# Editing a minibinder against a halobacterial Tat signal domain protein

The target was a Tat (twin-arginine translocation) pathway signal sequence domain-containing protein from Halobacteria.

Target sequence: MSLPTRRRFLQAGFLTASVGSSGCLGLFESYPQTGLLLVNWGGEQPRTVVVRVTDTDDETLYHDTLTVPADGRLERENIVDTGPINVSAYVEGNPEFPFDRFFDFAGCRAARPVITVRNGVVTRIGKQDTCRPDEEPHD

Starting minibinder sequence: QDFEEIFSDGQFSNLIKAYRKLKRENSSPEQIENVFDAILEYLVENYGFDEDFTEEDLEALIQ

Predicted complex (target, then binder):
């Protein structure tokens, strides 16, 4: 006689408890596939930006040389999917004026650093993210 | 305001170097103003400066 099993009382409860016993809190930290935006603010010519993204051990996660159109923008998707990160950038020809900023996008659904160039130098590294709706007043 | 922290800030230092380079090269007033605006934005965001801080105030700060 094949009767219904008692397994429905023991659904995923035991498995959840087993998984939760040793470090499941650490398993809840996730990072988005982080993008990148470059803005050539009011520039009369294209600017070439050297971008380096590193982890907390200063290991390179992303490195590229990107040309942003005059008064234009350039987007990249999925440059890193881990964090925390440090974003460092300078304009080619002006390596003596680097700019860098640290980000931790843990728990965000989407995120991208925003690199602003004015007059041939990086003047700001901001962000756009969807971590908490009330924390994103500007980019 | 914490002036010692500001002067050890490498990003502020780099913005000031860029500003001084534009001044030395006799760059247009518009170009100089654009970099000054970036410096002001940085000071407001990171050190709580008033937005009415002027270029003359900056010159006095970094003399």
């Amino acid at each position: 006689m094949s009767l219904p099993t008692r397994r429905r009382f023991l659904q995923a409860g035991f498995l959840t408890a087993s998984v939760g016993s040793s470090g499941c809190l650490g398993l809840f930290e996730s990072y988005p596939q982080t993008g990148l935006l470059l803005v050539n603010w009011g520039g009369e010519q294209p600017r070439t930006v050297v971008v380096r993204v590193t982890d907390t051990d200063d290991e390179t996660l992303y490195h590229d040389t990107l040309t942003v159109p005059a008064d234009g923008r350039l987007e990249r998707e999925n440059i890193v999917d881990t964090g925390p990160i440090n974003v460092s950038a300078y304009v080619e020809g002006n390596p003596e004026f680097p700019f860098d900023r640290f980000f931790d996008f843990a728990g965000c659904r989407a995120a991208r650093p925003v690199i602003t160039v004015r007059n041939g130098v990086v003047t700001r590294i901001g962000k756009q993210d969807t971590c908490r709706p009330d924390e994103e007043p500007h980019d | 305001q914490d002036f010692e922290e500001i002067f050890s800030d490498g990003q502020f230092s780099n913005l000031i170097k860029a500003y001084r380079k534009l001044k030395r090269e006799n760059s247009s007033p518009e170009q100089i103003e654009n970099v000054f605006d970036a410096i002001l934005e940085y000071l407001v965001e990171n050190y709580g400066f008033d937005e009415d801080f002027t270029e003359e105030d900056l010159e006095a700060l970094i003399q």

All structures and binding effects described here were predicted by computation, and none was measured in a laboratory.

## The helix faces opposite target F97, F99 and R118

The edit D37H, in helix 3 of the binder, gave a predicted loss against the starting design. D37 had only grazed target R118, and the variant could not be placed reliably on the target. Removing a negative charge near an arginine may have cost some attraction, but so faint a contact offered little explanation.

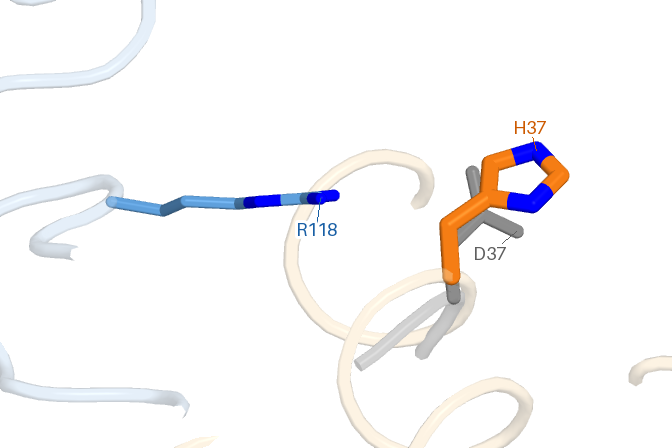
D37H beside target R118, with the old side chain in gray, the new one in orange and the target in blue. The close-ups each come from a single predicted structure, whose polar contacts are dashed; the text goes by what most predictions agree on, which may be fewer bonds.

With A18M, in helix 2, predicted affinity fell. The methyl group of binder A18 had rested against target F97 and V121. Methionine offered a longer, flexible hydrophobic chain, yet no dependable binding arrangement emerged. Added hydrophobic bulk alone was apparently not enough to suit this patch.

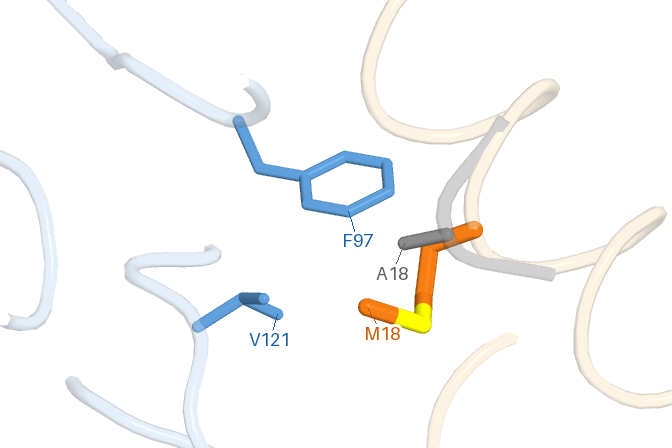
A18M with target F97 and V121.

L15V, also in helix 2, was inferior to the starting design by the score. Binder L15 had lain against target F99 and T123. Valine is shorter, branches close to the backbone and is less favorable in a helix, any of which might have mattered in this particular design. The variant's position was too uncertain to show which contacts survived.

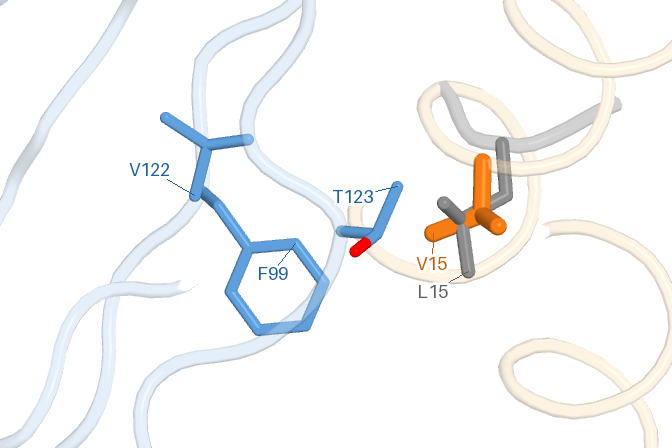
L15V near target F99, V122 and T123.

A18K was predicted to weaken binding. It put a long, positively charged side chain where alanine had met the nonpolar target residues F97 and V121. The model settled on no trustworthy complex, so a mismatch between flexible, charged lysine and this surface remained an inference.

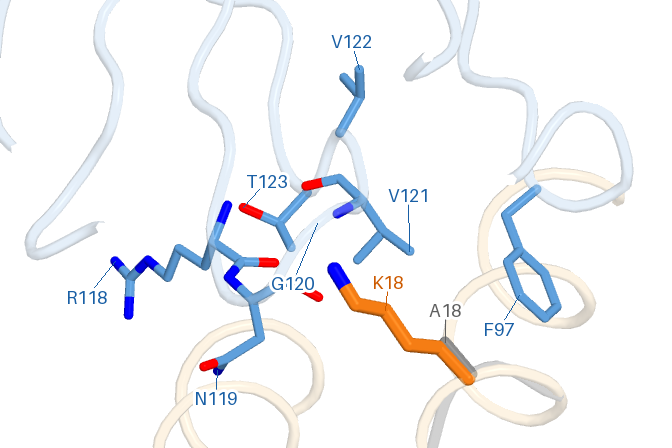
A18K laid onto the earlier design's pose, with target F97 and the stretch from R118 to T123.

The helix 3 variant N34H was expected to be a weaker binder. Binder N34 had made only glancing contact with target R118 and N119. Histidine replaced its small amide with a bulkier ring, but without a reliable placement the contacts could not account for the loss. The starting design remained the current lead.

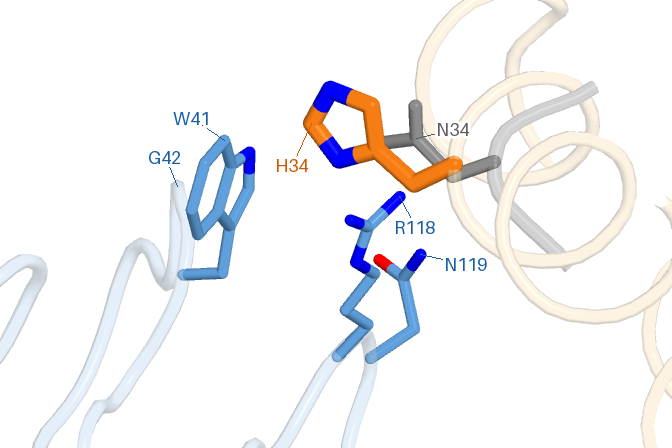
N34H among target W41, G42, R118 and N119.

A18Y produced a large predicted gain and became the current lead. Binder Y18 kept alanine's contacts with target F97 and V121 and extended them to N119 and G120, forming hydrogen bonds to N119 and to the backbone of G120. Elsewhere, binder N34 began to pack against target R118 and hydrogen-bond to it, while binder E30 came close to the like charge of target E44.

Size alone could not explain the gain, since methionine and lysine were also larger than alanine. More plausibly, a flat, rigid ring covered the nonpolar patch while presenting a polar group to the neighboring target loop.

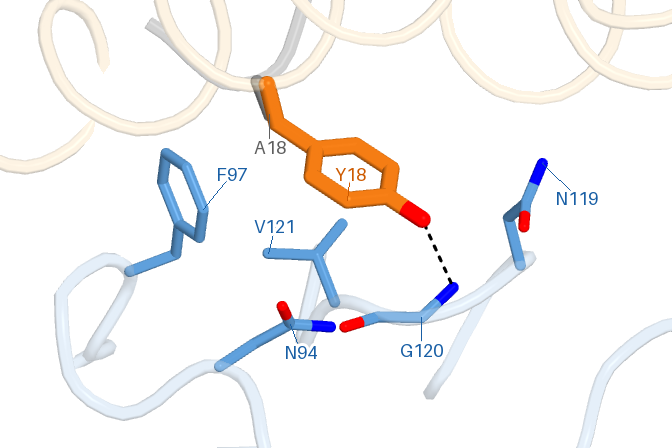
A18Y with target N94, F97, N119, G120 and V121.

## Around target R118 and the N119 loop

Predicted affinity fell when E41Y was added to the current lead. Binder E41, in helix 3, had formed a salt bridge with target R118, whereas tyrosine found no lasting contact with the target. Binder A38 also lost its packing against R118. The cost may have come from a bulky ring disturbing the surroundings of the arginine, and this variant did not isolate the value of the salt bridge itself.

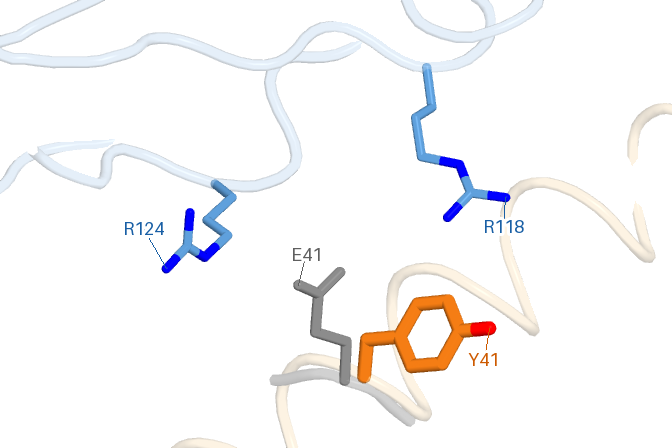
E41Y opposite target R118 and R124.

L22F, in helix 2, brought a large predicted loss. Binder L22 had only brushed target N119, and the phenylalanine variant had no well-defined bound position. That slight original contact did not explain so large an effect. The wider ring might have crowded the target loop or upset the binder's own packing.

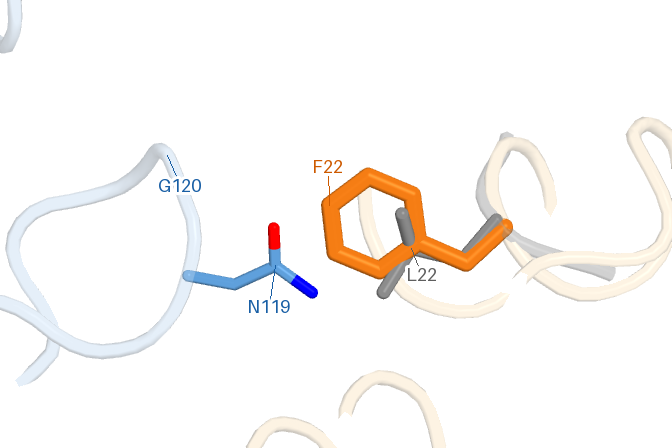
L22F laid onto the earlier design's pose, beside target N119 and G120.

V35I, in helix 3, was predicted to strengthen binding. In the current lead, binder V35 had scarcely reached target N119. Isoleucine packed against both R118 and N119, and binder N34 gained a hydrogen bond to target N119. The extra carbon probably closed a small gap while preserving the branched, hydrophobic character of the position. The current lead now carried A18Y+V35I.

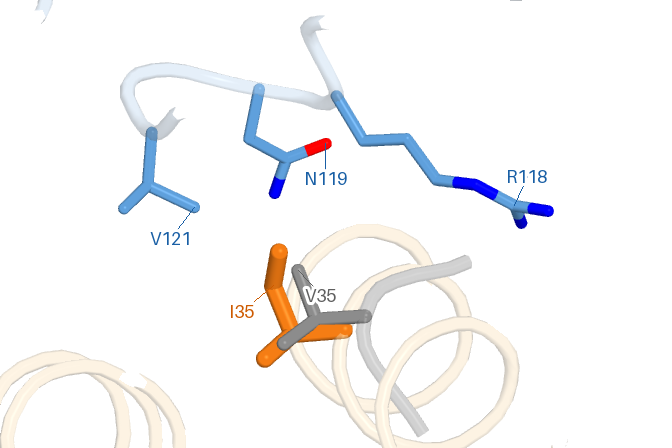
V35I with target R118, N119 and V121.

## Helix 2 along target F97 to D100

With Y18Q, predicted affinity fell sharply. Binder Y18 had covered target F97, N119, G120 and V121 and hydrogen-bonded to the G120 backbone, while the glutamine variant yielded no credible pose. Glutamine can form hydrogen bonds but lacks a broad aromatic face, so the result supported the idea that the ring mattered. Tyrosine was retained.

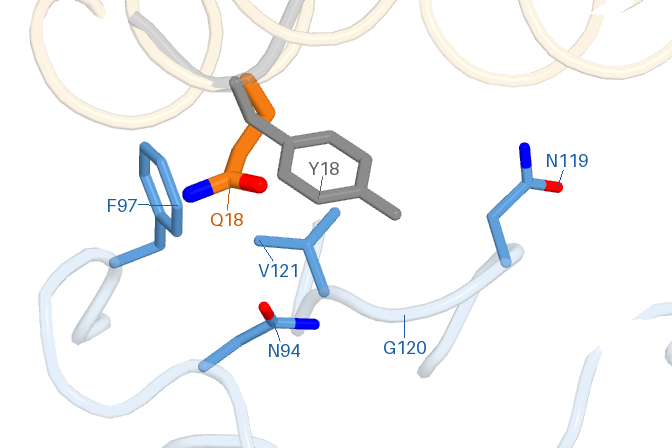
Y18Q laid onto the earlier design's pose, with target N94, F97, N119, G120 and V121.

Q11N, in helix 2, was superior to the current lead by the score. Binder Q11 had packed against target F99 and D100 and hydrogen-bonded to the D100 backbone. The shorter asparagine kept that bond and the F99 contact but no longer packed against D100. Binder L15 regained its packing on target F99, although binder N34 lost its hydrogen bond to target N119 and binder I35 lost its packing on target R118.

A shorter amide may have let the helix sit more snugly against the target strand while still satisfying its backbone. The current lead became Q11N+A18Y+V35I.

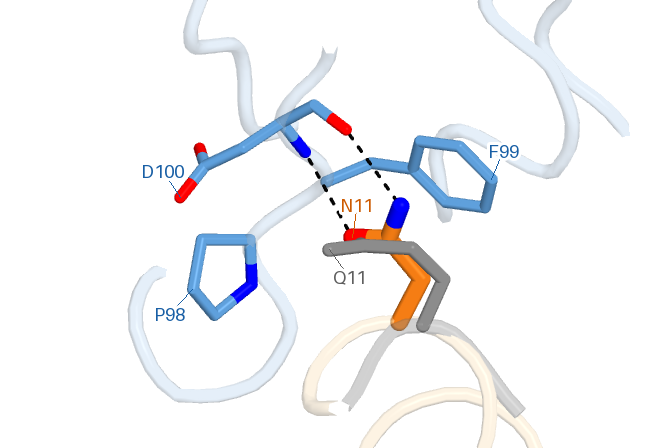
Q11N alongside target P98, F99 and D100.

The N11W variant was expected to be a much weaker binder. Tryptophan lay against target F99 and D100, but the hydrogen bond to the D100 backbone disappeared, and binder L15 and Y42 both lost their packing on F99. Binder E30 also approached the like-charged target E44. Renewed contacts from binder N34 to target N119 and from binder I35 to target R118 did not compensate. The large ring appeared to sacrifice a specific polar contact and displace its neighbors from F99.

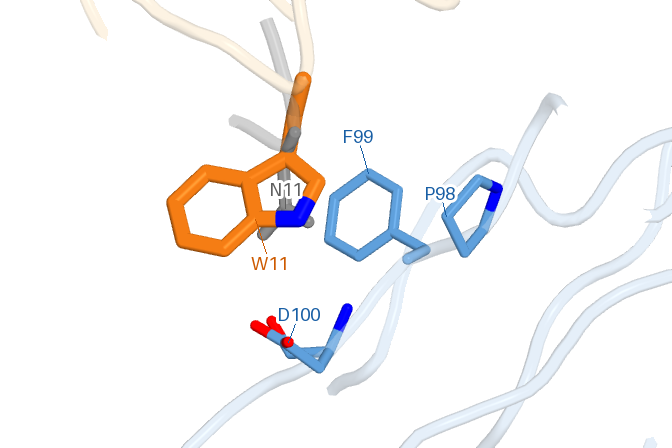
N11W with target P98, F99 and D100.

L15T left predicted affinity about the same, and leucine was kept. Where binder L15 had packed against target F99 and T123, threonine only skimmed F99. Binder Y18 gained a hydrogen bond to target N119 and binder I35 packed against target R118, while the backbone hydrogen bond from binder Q31 to N119 was lost.

The similarly shaped valine had given a predicted loss in the starting design. The improved interface may have depended less on L15, but the two edits were made in different backgrounds and could not be compared directly.

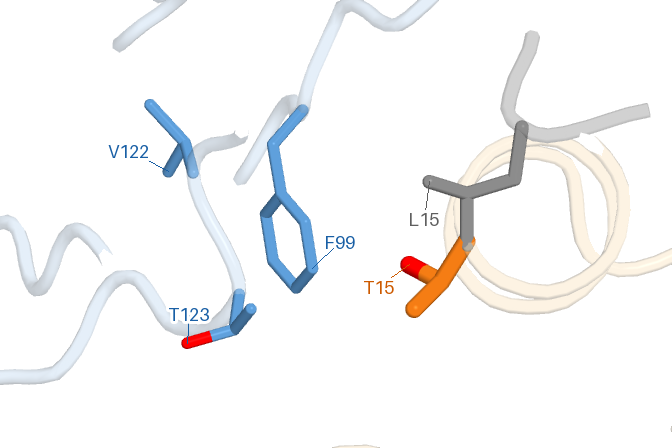
L15T near target F99, V122 and T123.

K17R, in helix 2, was roughly level with the current lead by the score and was not carried forward. Arginine preserved lysine's packing against target F97 and added a hydrogen bond to the backbone of target E96. A bond to a surface loop competes with water, which may be why the addition brought no clear benefit.

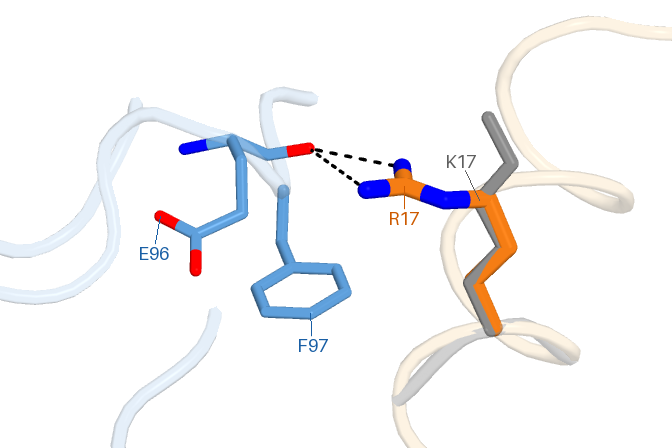
K17R with target E96 and F97, the old binder laid onto the new pose.

Y18W gave neither a predicted gain nor a loss. Tryptophan covered target F97, N119, G120 and V121 as tyrosine had, reached N94 as well, and hydrogen-bonded to the backbone of N119 in place of G120. Binder Q31 traded its backbone hydrogen bond to target N119 for packing. Either aromatic side chain seemed able to supply what methionine, lysine and glutamine had not. Y18 stayed in the current lead.

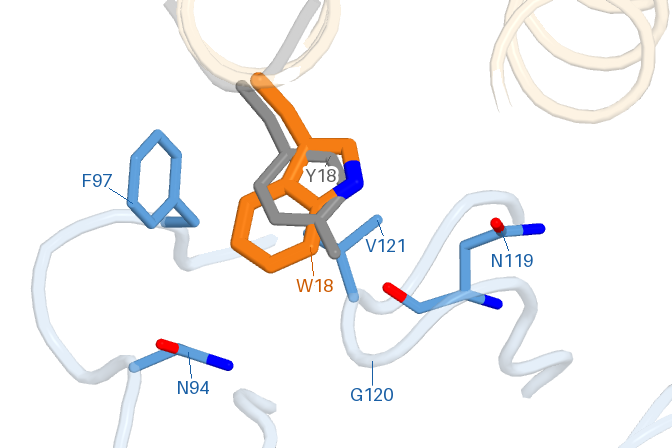
Y18W among target N94, F97, N119, G120 and V121.

The helix 2 variant K21I was expected to bind about as well as the current lead, which kept its lysine. Both side chains leaned on target F97, suggesting that this contact relied on hydrocarbon more than on charge. Binder Q31 gained packing against target N119, and binder N34 gained a hydrogen bond to it. Meanwhile, binder Y18 lost both its packing and its hydrogen bond at target G120, so those particular contacts appeared replaceable.

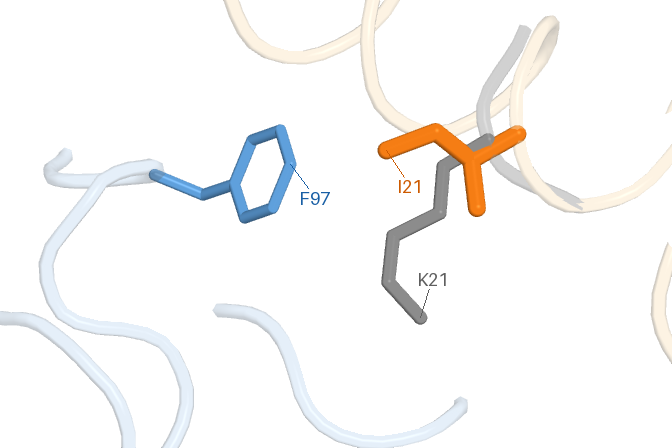
K21I beside target F97.

## The target strands bearing R118, T123 and F99

Predicted affinity held steady with A38S, in helix 3. Binder A38 had sat against target R118 and T123, and the more polar serine retained only the T123 contact. The salt bridge between binder E41 and target R118 also disappeared, which suggested that these contacts with the arginine contributed little on balance in this design. Alanine remained.

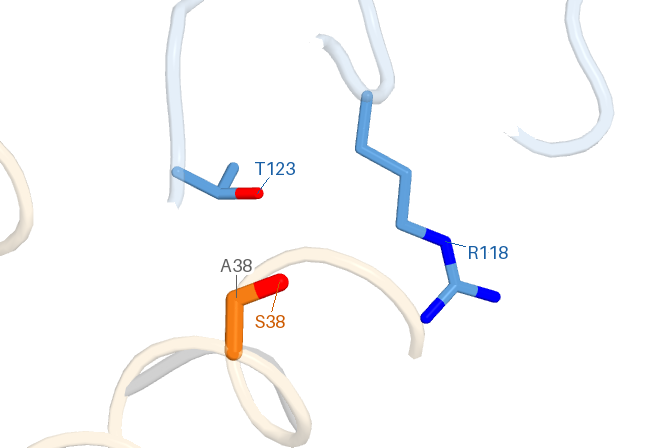
A38S with target R118 and T123, the old binder laid onto the new pose.

E41N made no appreciable difference to predicted binding and was not adopted. The shorter, neutral asparagine gave up the salt bridge to target R118 and formed no persistent contact in its place. E41Y had removed the same bridge in an earlier lead, so its predicted loss more likely reflected the bulky ring or the different background than the missing charge alone.

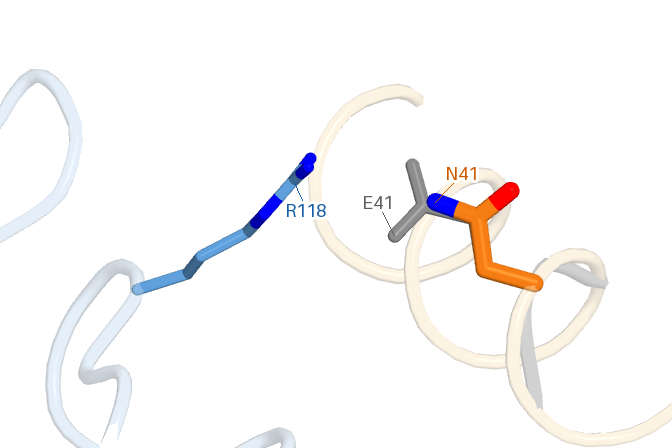
E41N opposite target R118.

N11F was far inferior to the current lead by the score. Phenylalanine packed against target F99 and D100, but its side chain could not hydrogen-bond to the D100 backbone. Binder L15 lost its packing on target F99, while binder I35 gained contact with target R118. The resemblance to N11W suggested that this site suited a compact hydrogen-bonding group far better than a ring, despite the aromatic target residue beside it.

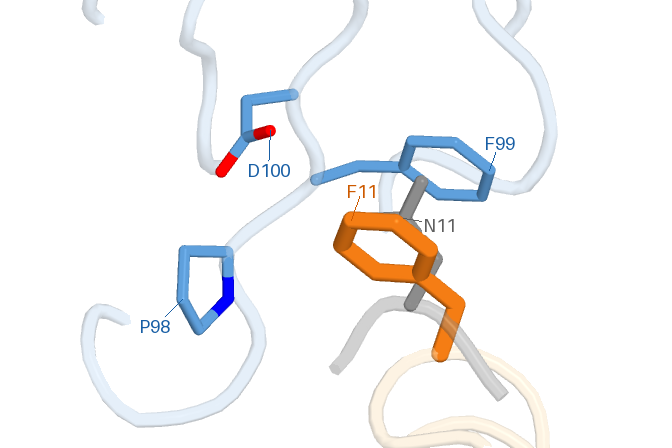
N11F alongside target P98, F99 and D100.

## The interface as a whole

The best design overall was Q11N+A18Y+V35I. It was expected to be a much stronger binder than the starting design, and its interface was modelled with confidence.

Final sequence: QDFEEIFSDGNFSNLIKYYRKLKRENSSPEQIENIFDAILEYLVENYGFDEDFTEEDLEALIQ

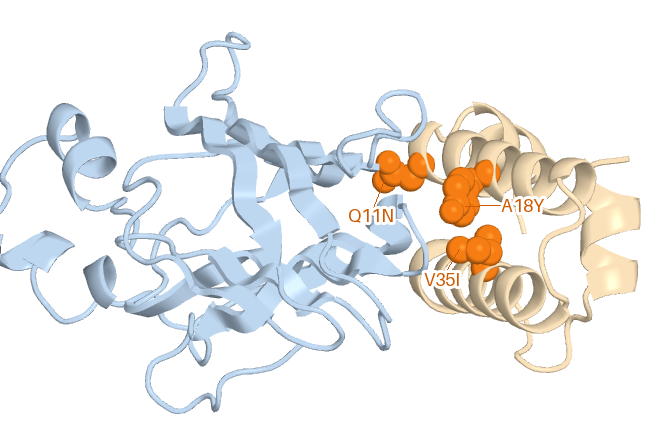
The whole final complex, with the target in pale blue, the binder in pale orange and the side chains that differ from the start as orange spheres.

The predictions favored a binder that laid helix 2 along target F97 to D100 and helix 3 against target R118, N119, T123 and R124. The largest gain came at binder position 18, where an aromatic ring bearing a hydrogen-bond donor, tyrosine or tryptophan, spanned target F97, V121 and the N119–G120 loop. Binder position 11 favored a small amide bonded to the target D100 backbone, with asparagine ahead of glutamine. At binder position 35, isoleucine was preferred to valine beside target N119.

Other binder residues completed the modelled interface: N14 at target F97 and P98, Q31 at target N119, Y42 at target F99, and E45 in a salt bridge with target R124. These were never edited, so their individual worth remained unknown. The best design tolerated threonine at binder position 15, arginine at 17, isoleucine at 21, serine at 38 and asparagine at 41, each tried singly and none with a clear predicted gain.

The predictions most strongly disfavored aromatic rings at binder position 11, phenylalanine at 22 and replacement of the ring at 18 with glutamine. They also disfavored tyrosine at 41 and, in the starting design, methionine or lysine at 18, valine at 15, and histidine at 34 or 37. Added bulk was favored only where its shape appeared to match the target surface, around F97, V121 and the N119 loop.